# Antibody Fv mutations against a Pseudomonas STN domain-containing protein

Target, an STN domain-containing protein from Pseudomonas (possibly a single domain of it): MACSLADQRDYSIAGGTLSNALLEVGRLNGCSIVFDPGLISQMHSDGVRGHFSGYDVARMLLHSSGFELVLTANGTLTLQPADIQVKRTSAGRGV

Starting Fv, with the heavy chain (HC) and light chain (LC) each numbered sequentially: VH: QVQLLQSGAELVRPGSSVKISCKASGYTSSYYLMHWVKQRPGQGLEWIGQIFMHDGGTHYNGNFRDKATLTADKSSSTAYMHLSSLTSEDSAVYFCARSRFVSTRFLYWGQGTLVTVSA VL: DIQMTQSPASLSVSVGETVTITCRASENIYRDLIWYQQKQGKSPQLLVYAASRLADGVPSRFSGSGSGTQYSLKINSLQSEDFGSYYCQHSLMSPYTFGAGTKLEIK

Folding the sequences together gives this model.
């Protein structure tokens, strides 16, 4: 099953670590997400509840983290700095 | 160094359709999003939708779901937008714009394609 | 859909002045706000993202600020190359709507 973030889905991702929230988005969308857990280990998420595309949920979870989700050539999703400076902040917004 | 080159201006009649192309050049992979944006004369910008160049997955502004169809040819690094059932409301400049995957931050823009719908 | 209300619609100013453009979202957008600059006859160019982060190559006389529903773009010591149109856009959830724009004209 190929990774797809385009479909809108009902999300109910509980608050917790940002790492766990991202992995859950990956699982729900058939996407493999691999990253160094040290990059975001201290970051928390308020979770996400609502009807969104996977694109929008990933962006909401990573908001203010200093990272964005990118797809590698081998089909794996990973984190990349959004700019040269990375801020350590909590991320995630619910509706 | 990434450049987006769009197809030339179109003068078309109401009720017809048009297909606009946007070719990425420079060193590029298919692992990015191409967005399309409409700008009517004297008006602001409207986001039409996005396509993931690698697999052709699309996501649309609901206002354009029955107007625009996005496709991609990853082997030629070319995105296409098909506009159907044209009216004077569709007369505008249409831009393609590129972002990283999952980002809506448009770093690279095409030069724009003017579409004029005239009876 | 989230509406973006941008003001003023146009502004006549002189080189060297300080300009502030505002953008109001119809609901909280959690600083998912982008500013673009569009010079006459050209494509838009990324100026600011995440409400306050300057894109690469953007002069430091530009600054963005705001939170919640209210955001601003400030241009200190305006230069001749800064004239053109400015648009805000939210990127919280689709559709990613733009403000109506602000045309900045030389006095």
């Amino acid at each position: 099953m190929a990774c797809s973030l385009a479909d809108q889905r009902d999300y109910s991702i509980a608050g917790g670590t940002l790492s766990n929230a991202l992995l859950e988005v990956g699982r729900l969308n058939g996407c493999s997400i691999v990253f160094d857990p040290g990059l975001i280990s201290q970051m928390h998420s308020d979770g996400v509840r609502g009807h969104f595309s996977g694109y929008d949920v990933a962006r909401m979870l990573l908001h203010s983290s200093g990272f964005e989700l990118v797809l590698t050539a081998n089909g794996t999703l990973t984190l990349q700095p959004a700019d040269i400076q990375v801020k350590r902040t909590s991320a995630g917004r619910g509706v | 160094q990434v450049q987006l080159l769009q197809s030339g201006a179109e003068l078309v009649r109401p009720g017809s359709s048009v297909k606009i192309s946007c070719k990425a050049s420079g060193y590029t992979s298919s692992y990015y999003l191409m967005h399309w944006v409409k700008q009517r004369p004297g008006q602001g910008l409207e986001w039409i939708g996005q396509i993931f160049m690698h697999d052709g997955g699309t996501h649309y502004n609901g206002n354009f779901r029955d107007k625009a169809t996005l496709t991609a040819d990853k082997s030629s690094s070319t995105a296409y937008m098909h506009l159907s059932s044209l009216t004077s409301e569709d007369s505008a400049v249409y831009f393609c714009a590129r972002s990283r995957f999952v980002s809506t931050r448009f770093l690279y823009w095409g030069q724009g394609t003017l579409v004029t719908v005239s009876a | 859909d989230i509406q973006m209300t941008q003001s003023p619609a146009s502004l006549s100013v002189s080189v060297g002045e300080t300009v502030t453009i505002t953008c109001r979202a119809s609901e909280n957008i959690y600083r998912d706000l982008i500013w673009y600059q569009q010079k006459q006859g050209k494509s838009p160019q990324l100026l600011v993202y995440a409400a306050s982060r300057l894109a690469d190559g953007v002069p430091s006389r530009f600054s963005g600020s705001g939170s919640g529903t209210q955001y601003s773009l400030k241009i200190n010591s305006l230069q001749s190359e800064d004239f053109g149109s400015y648009y805000c856009q939210h990127s919280l959830m689709s559709p990613y709507t733009f403000g109506a724009g602000t045309k900045l004209e030389i006095k």

All structures and binding outcomes described here were computed, not measured.

## Round 1: LC R53T/M93Y

This pair scored above the starting design and became the current lead. In CDR-L3, LC Met93 had packed against target Phe52; tyrosine kept that contact and also reached target Asp56, perhaps because a ring covers more surface. CDR-L2 position 53 only grazed the target before and after. Neither mutation was tried alone, so the credit could not be divided.

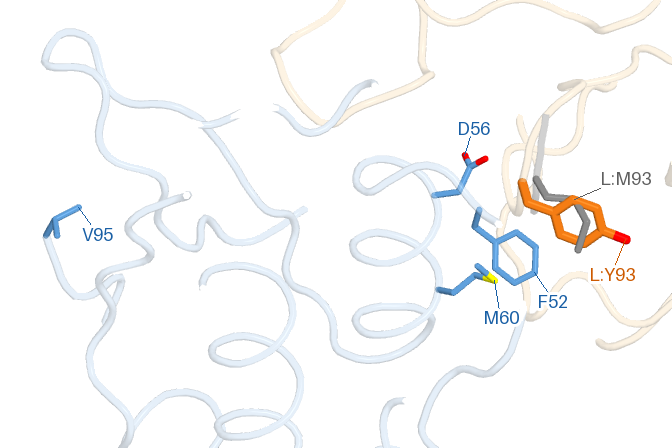
LC M93Y, with the old side chain in gray, the new one in orange, and target Phe52, Asp56 and Met60 in blue. Throughout, dashed lines are the polar contacts of just the one model drawn; the text goes by what most predictions agree on, which may be fewer bonds.

## Round 2: HC V102F/R105K

These CDR-H3 mutations ranked level with the current lead and were not kept. HC Val102 had rested on target Tyr55, and phenylalanine extended this to target Leu5, Ala58, Leu69 and Leu77. Meanwhile, HC Lys105 lost the salt bridge that arginine had made with target Glu68. A gain and a loss may have cancelled.

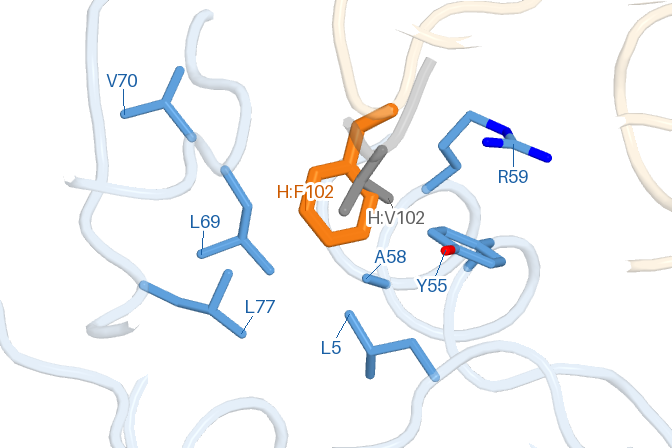
HC V102F among target Leu5, Tyr55, Ala58, Leu69 and Leu77.

## Round 3: LC Y93F

Removing the hydroxyl left predicted binding about the same, and tyrosine stayed. LC Phe93 packed against target Phe52 and Asp56 just as tyrosine had, suggesting that the ring was the useful part.

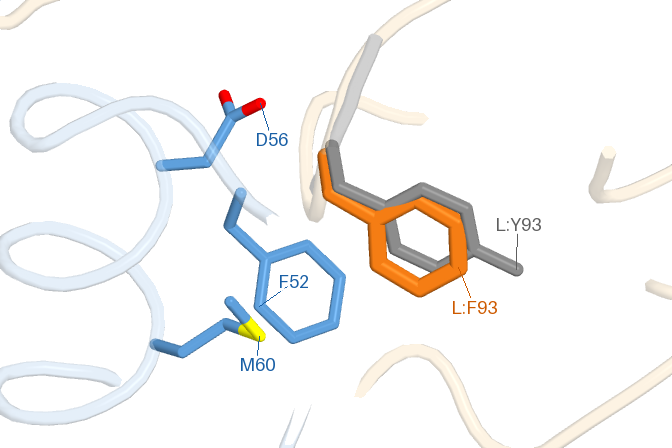
LC Y93F with target Phe52, Asp56 and Met60.

## Round 4: HC F101N

The modelled interaction got stronger, and this mutation was carried forward. In CDR-H3, HC Phe101 had packed against target Leu5, Tyr55, Leu71 and Leu77. Asparagine instead lay against the target strand at Val70 and Leu71, hydrogen-bonding to the Leu71 backbone. The pose shifted, bringing CDR-H1 against target Ala73 and Asn74. A small amide can satisfy exposed backbone groups, which apparently outweighed the lost hydrophobic contact.

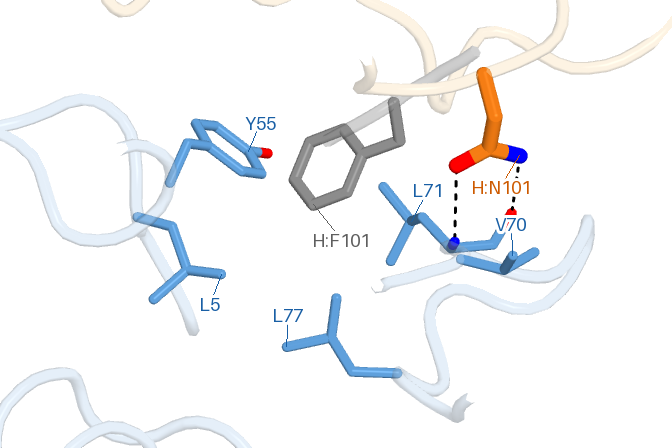
HC F101N with target Leu5, Tyr55, Val70, Leu71 and Leu77.

## Round 5: HC S103A

This mutation made no real difference to the ranking and was dropped. HC Ser103 in CDR-H3 had only brushed target Arg59, and alanine made no lasting contact, so the hydroxyl seemed to contribute little.

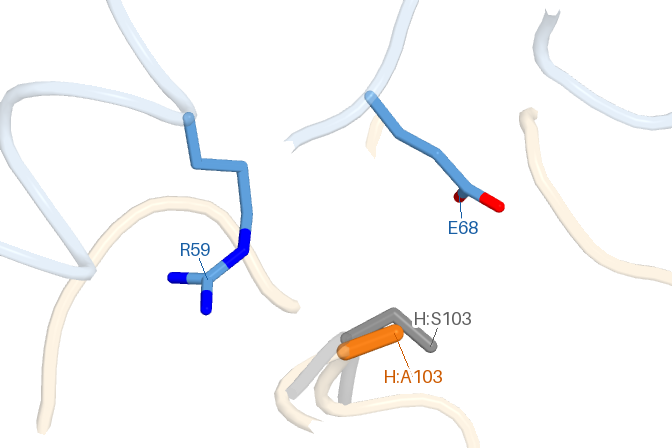
HC S103A near target Arg59 and Glu68.

## Round 6: HC V102I

Isoleucine was predicted to strengthen binding and joined the current lead. HC Val102 had packed against target Tyr55 and Leu71; Ile102 added target Leu69 and Val70. The extra carbon probably filled more of the hydrophobic space between the target's helix and strand, although a few contacts elsewhere were lost.

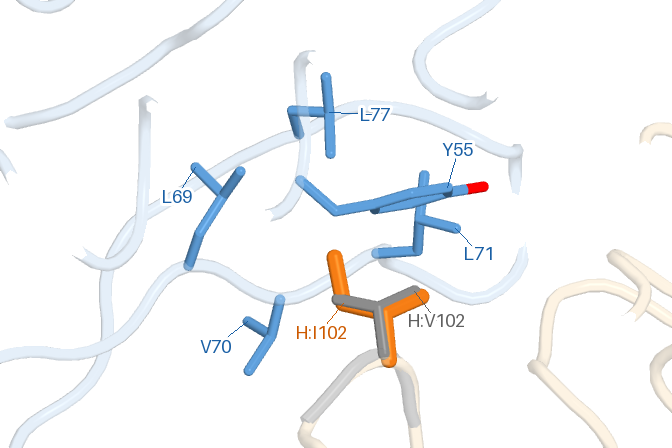
HC V102I with target Tyr55, Leu69, Val70 and Leu71.

## Round 7: LC S91G

Glycine at this CDR-L3 position ranked better and was adopted. Both residues merely skimmed target Arg59, so direct contact did not explain the gain. The pose moved, and hydrogen bonds formed from HC Ser29 to the target Ala73 backbone and from HC His59 to target Gln8. Extra room or backbone freedom may have let the Fv settle differently.

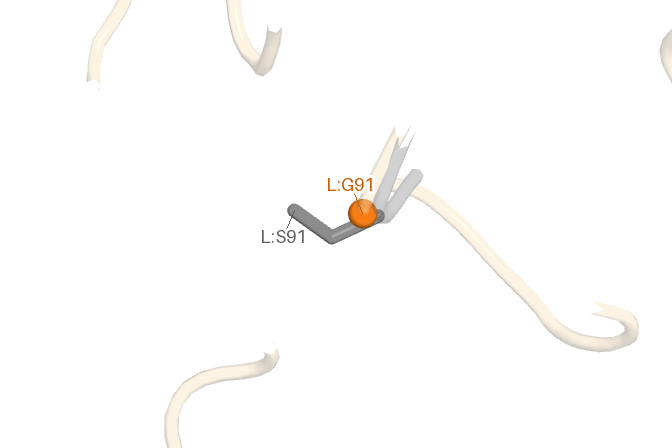
LC S91G, with no target residue near enough to be drawn.

## Round 8: HC Y31Q/I102K

Together these scored far below the current lead and were discarded. In CDR-H1, HC Tyr31 had covered target Leu71, Asn74 and Gly75, whereas glutamine hardly reached the surface. HC Lys102 kept target Tyr55 but lost Leu69, Val70 and Leu71, and the pose shifted. Losing a ring and bringing charge to a hydrophobic patch were both plausible causes.

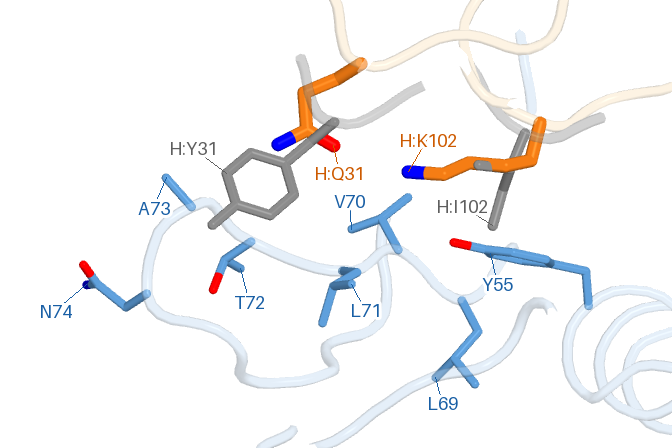
HC Y31Q/I102K with target Tyr55 and the stretch from Leu69 to Asn74.

## Round 9: HC T104K

The modelled interaction became much weaker, so threonine stayed. HC Thr104 in CDR-H3 had made only glancing contact with target Arg59. Lysine packed against that arginine, placing positive charges close together. Repulsion was the likely problem; the pose also moved, and HC Ile102 lost target Val70.

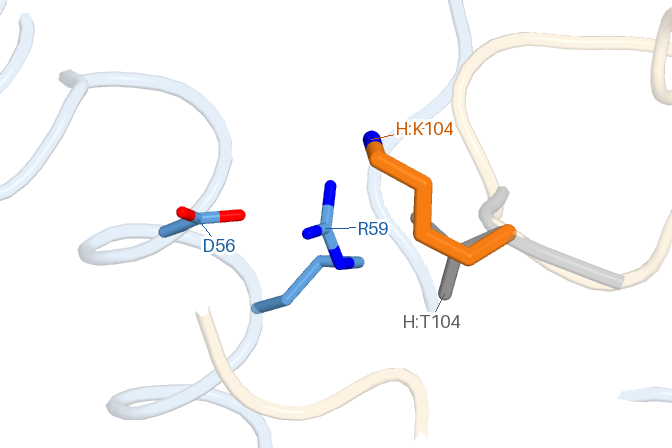
HC T104K with target Asp56 and Arg59.

## Round 10: HC L107A

Alanine scored about the same as the current lead and was not retained. HC Leu107 in CDR-H3 had packed against target Val86, Lys87 and Arg88, and truncation removed all of this. That loop near the target's C-terminus therefore seemed to add little, despite the visible contact.

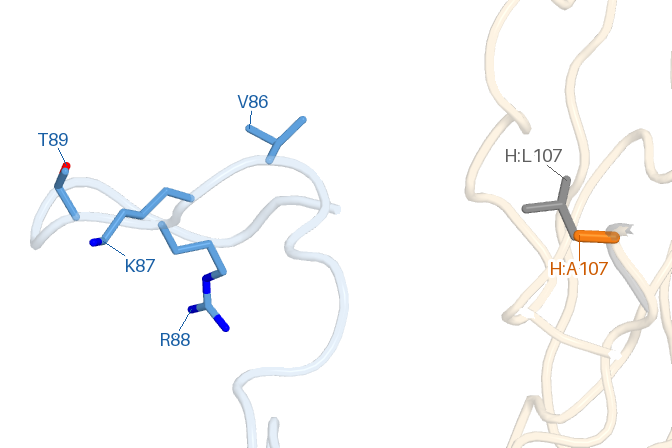
HC L107A with target Val86, Lys87, Arg88 and Thr89.

## Round 11: HC S29D

Aspartate was expected to hurt binding and was rejected. HC Ser29 in CDR-H1 had packed against target Ala73 and hydrogen-bonded to its backbone, while Asp29 made no stable contact. A serine hydroxyl can donate to a backbone carbonyl and a carboxylate cannot, which may explain the loss.

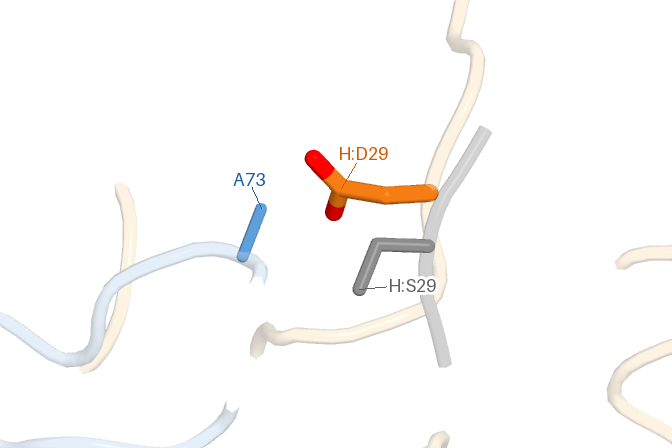
HC S29D beside target Ala73.

## Round 12: LC Y30Q/G91Q

This pair ranked far worse, leaving the current lead in place. In CDR-L1, LC Gln30 still packed against target His63, but without tyrosine's ring. LC Gln91 gained a backbone hydrogen bond to target Arg59, yet HC Ser29 and Tyr31 lost target Ala73 and Asn74, respectively. Added bulk at LC 91 may have undone the fit reached with glycine, though the two effects were not separated.

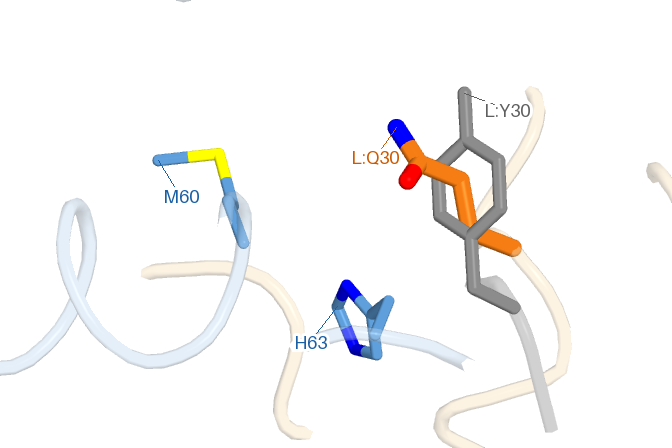
LC Y30Q with target Met60 and His63.

## Round 13: HC Y27W

Predicted binding held steady with tryptophan, which was not taken forward. HC Tyr27 in CDR-H1 had packed against target Ala73, and the larger ring made no consistent contact. HC Tyr31 picked up packing on Ala73, possibly compensating.

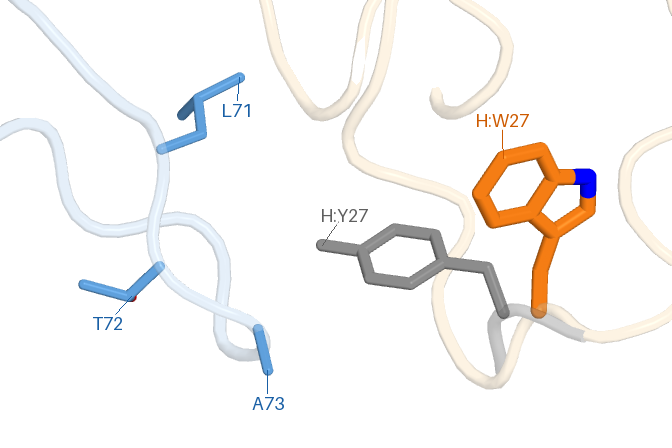
HC Y27W near target Leu71, Thr72 and Ala73.

## Round 14: LC G91K

Lysine was predicted to weaken binding sharply, and glycine was kept. Like glycine, LC Lys91 scarcely met target Arg59, but the pose shifted and the same CDR-H1 contacts were lost as in round 12. With glycine also ranking above serine, size looked like the common factor, although lysine's charge may have contributed.

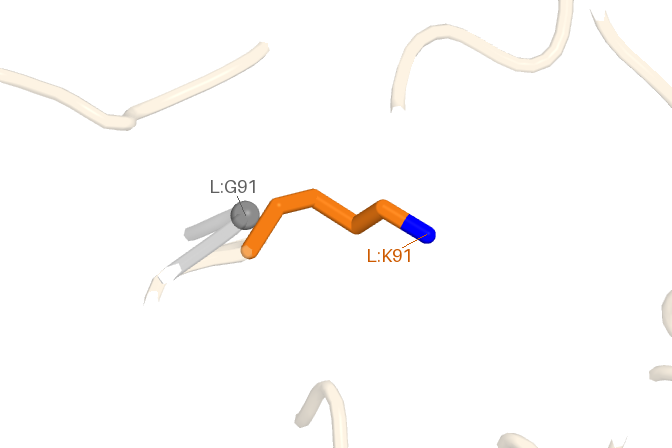
LC G91K, shown without target residues because none lies close enough.

## Round 15: HC N101Y with LC Y30S

The combination scored far below the current lead and was set aside. HC Tyr101 took up the old phenylalanine contacts with target Leu5, Tyr55, Leu71 and Leu77, giving up the hydrogen bond to the Leu71 backbone as the pose shifted. This resembled round 4 in reverse. However, LC Ser30 also replaced the ring against target His63 and could have shared the blame.

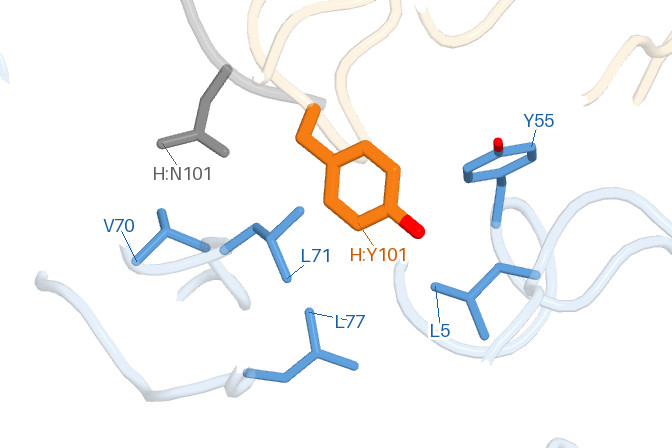
HC N101Y with target Leu5, Tyr55, Val70, Leu71 and Leu77.

## Round 16: LC Y30N

Asparagine ranked worse and was not adopted. LC Asn30 still packed against target His63, though the pose moved. This single mutation suggested that a small polar side chain made a poorer partner for the histidine than an aromatic ring, consistent with rounds 12 and 15.

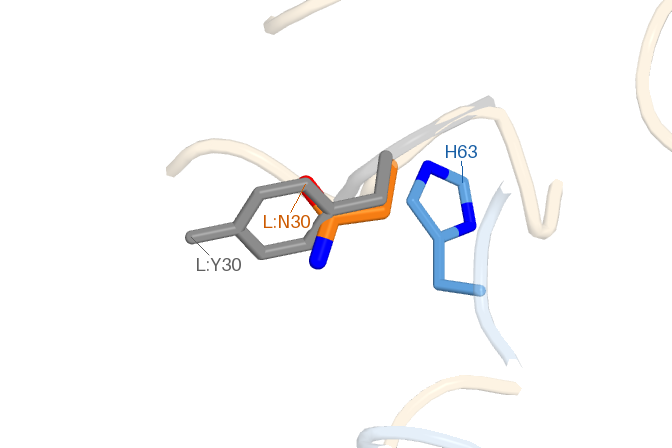
LC Y30N beside target His63.

## Round 17: HC L33V/R100K

The modelled interaction was essentially unchanged, and neither mutation was kept. Shortening HC Leu33 in CDR-H1 removed its packing against target Tyr55. HC 100 in CDR-H3 stayed marginal, brushing target Asp83 instead of Lys87. In the shifted pose, HC Phe52 left target Leu71 for Ala6 and Tyr55, perhaps covering for the missing leucine.

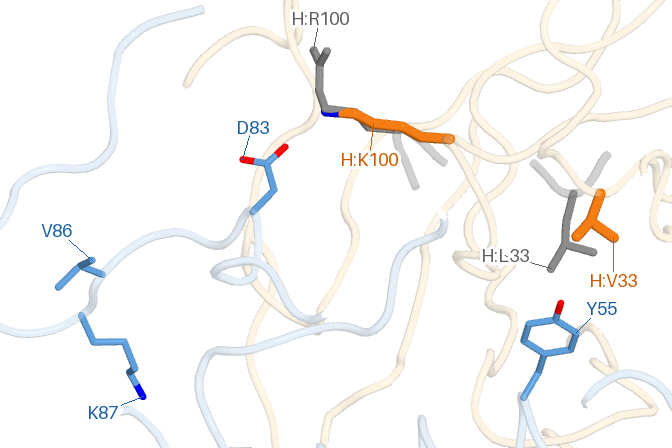
HC L33V/R100K with target Tyr55, Asp83, Val86 and Lys87.

## Round 18: LC Y30F

Phenylalanine scored on a par with tyrosine, so the current lead stood. LC Phe30 kept the packing against target His63 despite a change in pose. Set beside the asparagine result, this pointed to the ring mattering more than the hydroxyl.

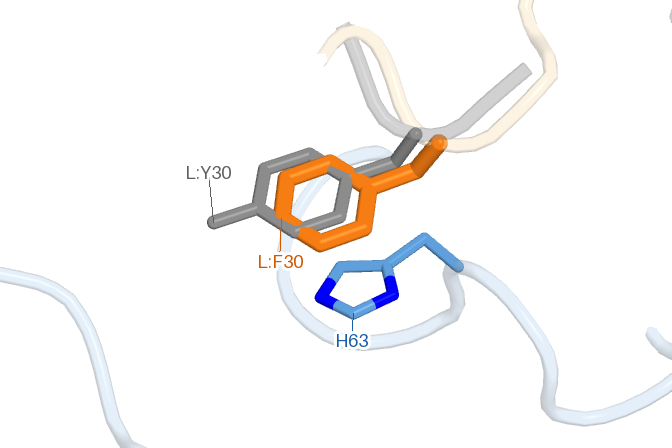
LC Y30F beside target His63.

## The final design

The best design came from round 7 and carried HC F101N/V102I and LC R53T/S91G/M93Y. It ranked far better than the start, with a confidently predicted interface.

Final sequences: VH: QVQLLQSGAELVRPGSSVKISCKASGYTSSYYLMHWVKQRPGQGLEWIGQIFMHDGGTHYNGNFRDKATLTADKSSSTAYMHLSSLTSEDSAVYFCARSRNISTRFLYWGQGTLVTVSA VL: DIQMTQSPASLSVSVGETVTITCRASENIYRDLIWYQQKQGKSPQLLVYAASTLADGVPSRFSGSGSGTQYSLKINSLQSEDFGSYYCQHGLYSPYTFGAGTKLEIK

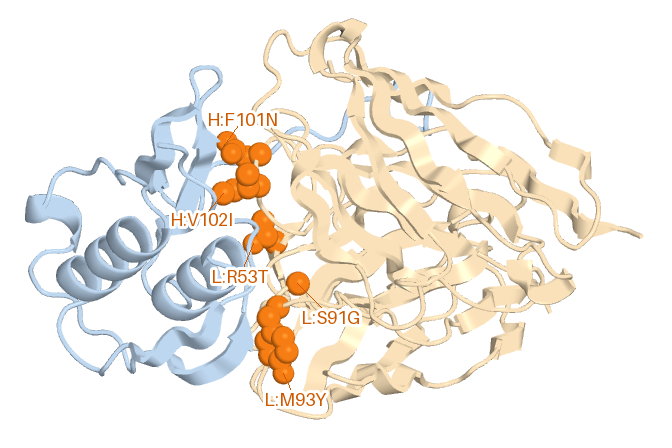
The whole final complex, with the target in pale blue, the binder in pale orange, and side chains that differ from the start as orange spheres.

## What the predictions favored for this target

On the target strand from Leu69 to Leu71, the predictions favored asparagine at HC 101 for a backbone hydrogen bond, and isoleucine at HC 102 for hydrophobic packing between that strand and Tyr55. Around target Ala73 and Asn74, they favored serine over aspartate at HC 29, and probably tyrosine at HC 31, which was only changed in a pair.

The light chain covered the target helix and its surroundings. The predictions favored an aromatic ring at LC 30 against target His63, and glycine at LC 91. Tyrosine and phenylalanine served equally at LC 93 against target Phe52 and Asp56. LC Ser94 and Tyr96 also hydrogen-bonded to target Asp56 but were never varied, and the HC Arg105 salt bridge to target Glu68 was never tested alone.

The predictions argued against positive charge at HC 104 beside target Arg59, long side chains at LC 91, and small polar residues at LC 30. Lysine at HC 102 and tyrosine at HC 101 also looked unfavorable, though each was seen only in a pair. The mutations tried at HC 27, 103 and 107 had little predicted effect.